A nanobody against a helical face of bacterial acylphosphatase

A tyrosine on one helix of the target, a bacterial acylphosphatase, meets two binding loops of the starting nanobody, CDR1 and CDR3. Around it lies a largely helical surface edged by loops.

Target sequence: MVMALRTVYLLVTGKVQGVFFRQSTRRTAQALGLCGYVRNLASGQVEALVQGESSAVQVLITYCSTGPERARVDRLDQEELSSENLHQFLTLMGVDSIGEGFSLLPDR

Starting nanobody sequence: EVQLVESGGGLVQAGGSLRLSCAASGSNVSRSFVGWYRQAPGKQRVVVASINYNDITNYSNSVKGRFTISRDNAKNTVYLQMNSLKPEDTAVYYCWLITRDGEDYWGQGTQVTVSS

All structures and binding outcomes here are predictions, with no measured affinities behind them. Residues are numbered sequentially along each chain, not by an antibody scheme. Each trial mutates the running best, initially the starting nanobody, and is compared with it.

1. F33R replaces a CDR1 phenylalanine that rests against target Val59, Thr62 and Tyr63. Predicted binding is much weaker, and the variant cannot be placed reliably on the target. This largely nonpolar patch probably offers little compensation for burying a long, charged side chain. The mutation is dropped.

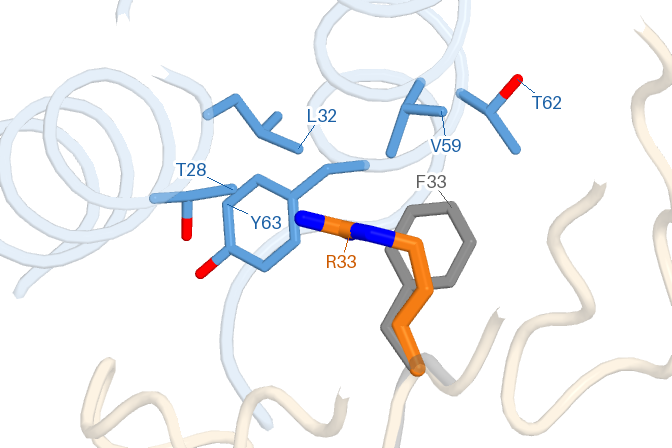
F33R is laid onto the earlier pose near target Val59, Thr62 and Tyr63, with the old side chain gray, the new one orange and target residues blue. Throughout, dashed lines are the polar contacts of just the one model drawn; the description keeps to bonds found in a majority of the models.

2. Y53G removes a CDR2 ring that touches target Thr66, while D101Y replaces a CDR3 aspartate that lies against target Phe20 and hydrogen-bonds through its backbone to Arg27. By the model, the pair is far less likely to bind, and it is discarded. No dependable pose emerges. Lost packing in CDR2, crowding in CDR3 or both could be responsible.

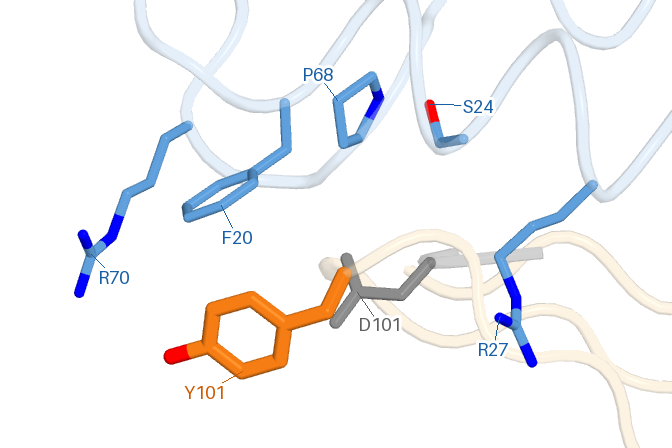
D101Y is shown near target Phe20, Ser24 and Arg27.

3. N58S shortens a CDR2 asparagine that contacts target Gln58 and hydrogen-bonds to Thr62, and D104I replaces a CDR3 aspartate lying against target Ala31. The modelled interaction gets weaker, so neither is kept. The new contacts are uncertain. Serine may fall short of Thr62, or branched isoleucine may fit poorly beside Ala31.

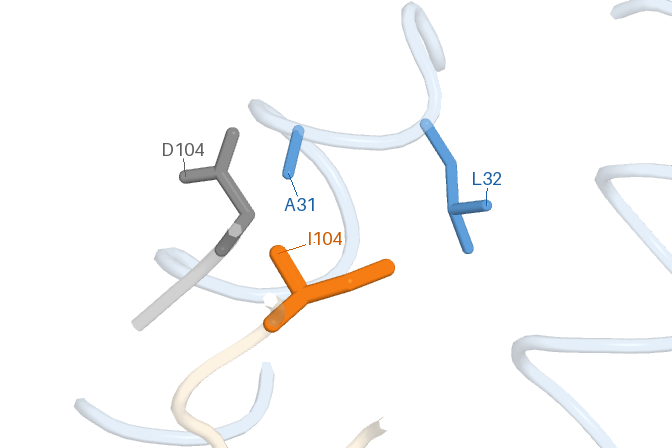
D104I is shown beside target Ala31 and Leu32.

4. R100K and G102T both alter CDR3. Binder Arg100 hydrogen-bonds to the backbone of target Gly67 and Pro68, lies along Pro68 and Glu69, and bonds to Tyr63 through its own backbone; binder Gly102 grazes target Ser24, Arg27 and Thr28. The combination is computed to be highly unfavorable and is rejected, with no trustworthy pose. Lysine keeps the charge but lacks arginine's spread of hydrogen-bond donors, and threonine adds bulk near the helix, so either could explain the loss.

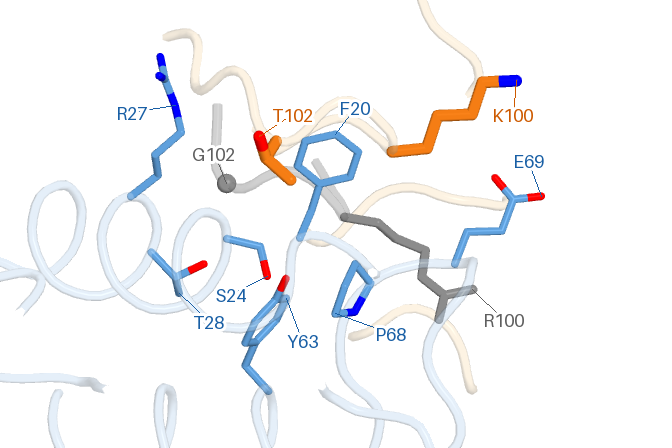
R100K and G102T are shown among target Ser24, Arg27, Thr28, Tyr63, Pro68 and Glu69.

5. R100E reverses the charge facing the target loop from Gly67 to Glu69, together with D104I beside target Ala31. Predicted binding is far weaker, and the running best stands. The geometry is unresolved, but glutamate cannot donate hydrogen bonds from its side chain and may repel Glu69. Its effect cannot be separated from that of the isoleucine.

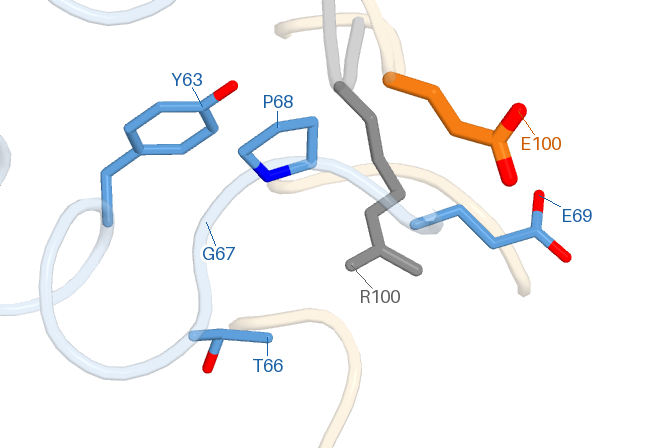
R100E is shown near target Tyr63, Gly67, Pro68 and Glu69.

6. N58Q and D104E each add one methylene group, the first at the contact with target Gln58 and Thr62, the second at target Ala31. The modelled interaction gets much weaker, and both are set aside. No reliable complex is predicted. Since the functional groups are preserved, length probably matters at one or both positions.

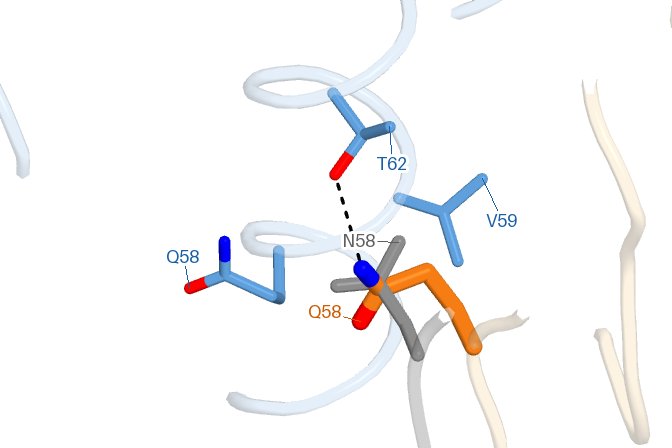
N58Q is shown beside target Gln58, Val59 and Thr62.

7. G102A adds a methyl group where the binder's glycine skims target Ser24, Arg27 and Thr28. The variant is less likely to bind, by the model, and is not retained. Its placement is uncertain. Glycine may be needed for a close approach to the helix, or for a backbone turn that other residues adopt less easily.

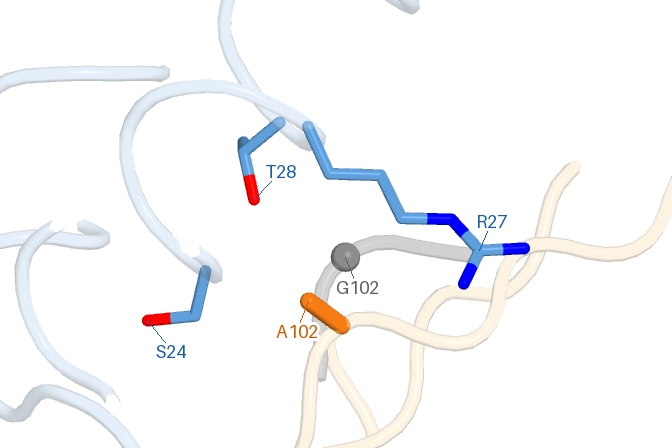
G102A is shown facing target Ser24, Arg27 and Thr28.

8. I98V trims a CDR3 isoleucine nestled against target Thr28, Ala31 and Leu32, while G102A again replaces the glycine by the same helix. Predicted binding is weaker, no firm pose results, and the pair is dropped. G102A alone gives a similar loss, so valine evidently offers no rescue, though its own effect is unclear.

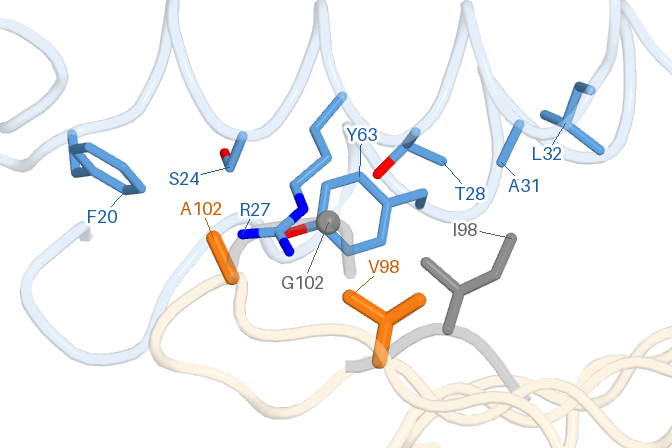
I98V and G102A are shown along target Ser24, Arg27, Thr28, Ala31 and Leu32.

9. F33T removes the ring resting on target Val59, Thr62 and Tyr63, and T99D replaces a CDR3 threonine that brushes Tyr63. Predicted binding is about the same, so the starting design remains the running best. Binder Thr33 only grazes Val59, and Asp99 has no persistent partner. The ring appears dispensable, although the two mutations could have offsetting effects.

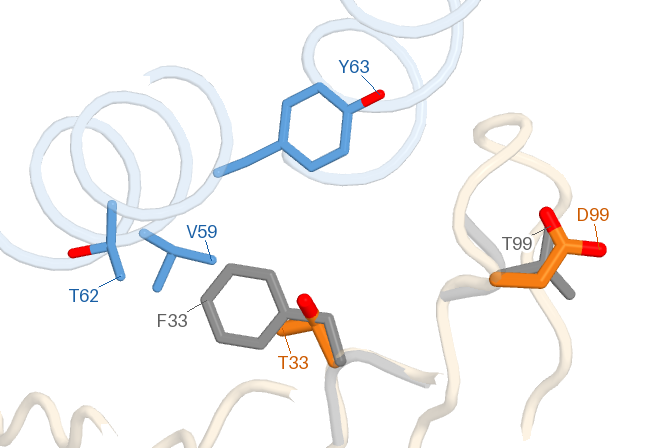
F33T and T99D are shown near target Val59, Thr62 and Tyr63.

10. D101Y, now alone, replaces the aspartate that touches target Phe20 and makes a backbone hydrogen bond to Arg27. It is computed to be strongly unfavorable and is discarded. No credible pose is found, but the ring may crowd the loop, or the negative charge may be missed near Arg27. This mutation could account for trial 2 without any contribution from Y53G.

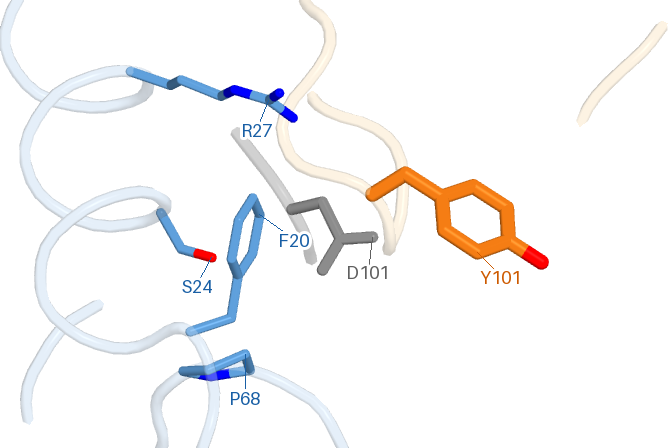
D101Y is laid onto the earlier pose near target Phe20, Ser24, Arg27 and Pro68.

11. N28I changes a CDR1 residue with no lasting target contact, and E103D shortens a CDR3 glutamate that only just reaches target Arg27. Predicted binding is much stronger, and both mutations enter the running best. Binder Asp103 forms a salt bridge with Arg27, while Ile28 stays out of contact. The shorter side chain plausibly positions its carboxylate better, though an indirect contribution from Ile28 cannot be excluded.

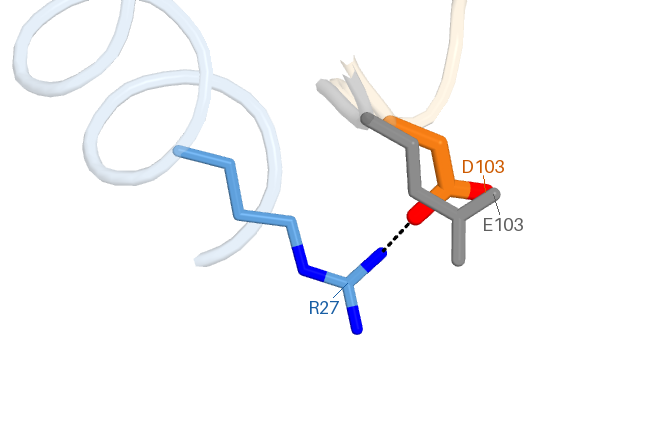
E103D is shown with target Arg27.

12. F33T, this time by itself, takes the phenylalanine away from target Val59, Thr62 and Tyr63. The modelled interaction gets stronger, and the mutation is carried forward. Binder Thr33 touches Val59 only lightly, while binder Tyr53 gains a hydrogen bond to target Thr66. A small, neutral residue may let the neighbouring loop settle in a way that phenylalanine and arginine do not. The difference from trial 9 could reflect either the absence of T99D or the changed background.

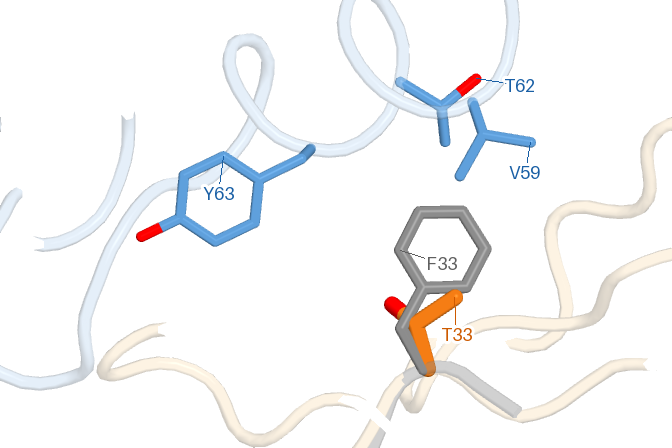
F33T is shown beside target Val59, Thr62 and Tyr63.

13. S32A in CDR1 and D55G in CDR2 replace residues that make no sustained contact with the target. Predicted binding is essentially unchanged, and neither is adopted. The new residues also lack partners, which probably explains the indifference.

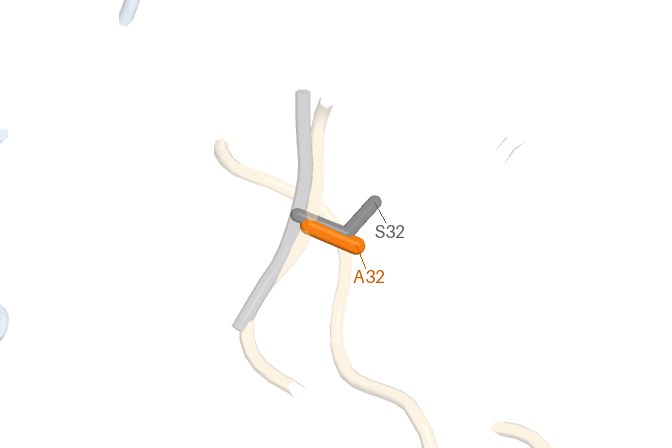
S32A is shown with no target residue close enough to be drawn.

14. G102L puts a large, branched side chain where glycine passes close to target Ser24, Arg27 and Thr28. By the model, this variant is far less likely to bind, and glycine stays. Although no dependable structure results, a larger loss than with alanine, albeit in a different background, suggests a lack of room against the helix.

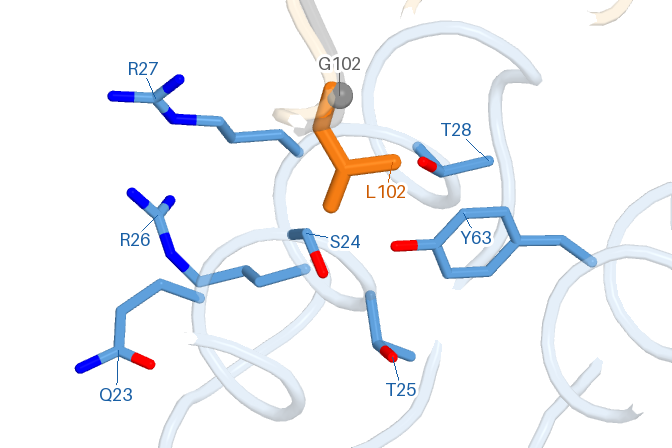
G102L is laid onto the earlier pose near target Ser24, Arg27, Thr28 and Tyr63.

15. S32A, at a position without steady contacts, is paired with D104A, which removes the carboxylate beside target Ala31. The pair is computed to be favorable and joins the running best. Binder Ala32 remains out of contact, and Ala104 just brushes Ala31. Trial 13 points toward D104A as the cause without isolating it. Alanine may avoid the cost of stripping water from a charge, without adding the bulk of isoleucine or glutamate.

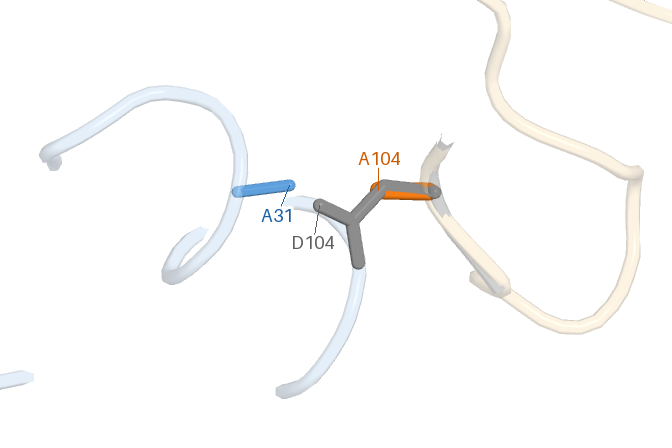
D104A is shown next to target Ala31.

16. Y53D replaces a CDR2 tyrosine that by now only skims target Thr66 and Gly67, and I56L reshapes a neighbour resting on target Thr62. The modelled interaction holds about level, and the running best is unchanged. Binder Leu56 keeps the Thr62 contact, Asp53 has no stable partner, and binder Arg31 gains a salt bridge with target Glu69. Small gains and losses may cancel.

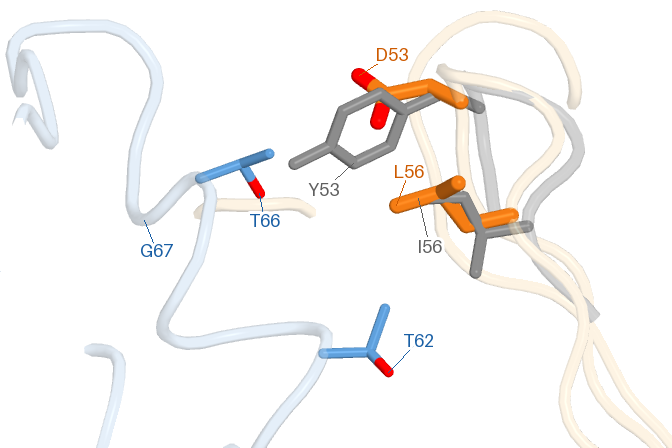
Y53D and I56L are shown near target Thr62, Thr66 and Gly67.

17. N58H replaces the asparagine that contacts target Gln58 and hydrogen-bonds to Thr62. Predicted binding is much the same, so the mutation is not kept. Binder His58 lies against target Ser55 and Gln58 and hydrogen-bonds to Ser55. Binder Arg31 again pairs with target Glu69, but binder Val47 loses its backbone bond to Ser55, in what looks like an even exchange.

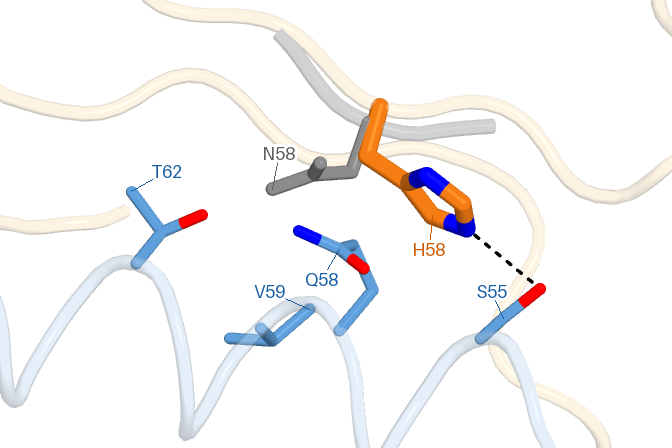
N58H is shown among target Ser55, Gln58, Val59 and Thr62.

The best design overall comes from trial 15. It carries N28I, S32A, F33T, E103D and D104A, and its predicted binding is much stronger than that of the starting nanobody, with a confidently modelled interface.

Final sequence: EVQLVESGGGLVQAGGSLRLSCAASGSIVSRATVGWYRQAPGKQRVVVASINYNDITNYSNSVKGRFTISRDNAKNTVYLQMNSLKPEDTAVYYCWLITRDGDAYWGQGTQVTVSS

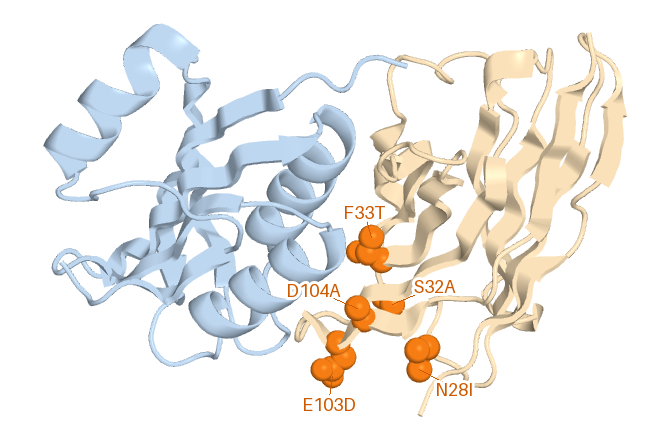
The final complex is shown with the target pale blue, the binder pale orange and the side chains that differ from the start as orange spheres.

The predictions favor an interface carried by CDR3. Binder Arg100 holds target Tyr63 and the loop from Gly67 to Glu69, Asp101 meets target Phe20 and Arg27, Gly102 lies close to the helix, and Asp103 pairs with Arg27. Binder Trp96, Ile98 and framework Trp106 cover target Thr28, Ala31 and Leu32 with nonpolar surface. Framework Gln44, Arg45 and Val47 add contacts whose importance is untested.

Around this core, the model favors small, uncharged residues at binder positions 33 and 104, and accepts isoleucine or leucine at 56 and a hydrogen-bonding asparagine or histidine at 58. The clearest things to avoid are arginine at 33, tyrosine at 101 and added bulk at 102. Replacing Arg100, or placing serine or glutamine at 58, also looks risky, although that evidence comes only from paired mutations.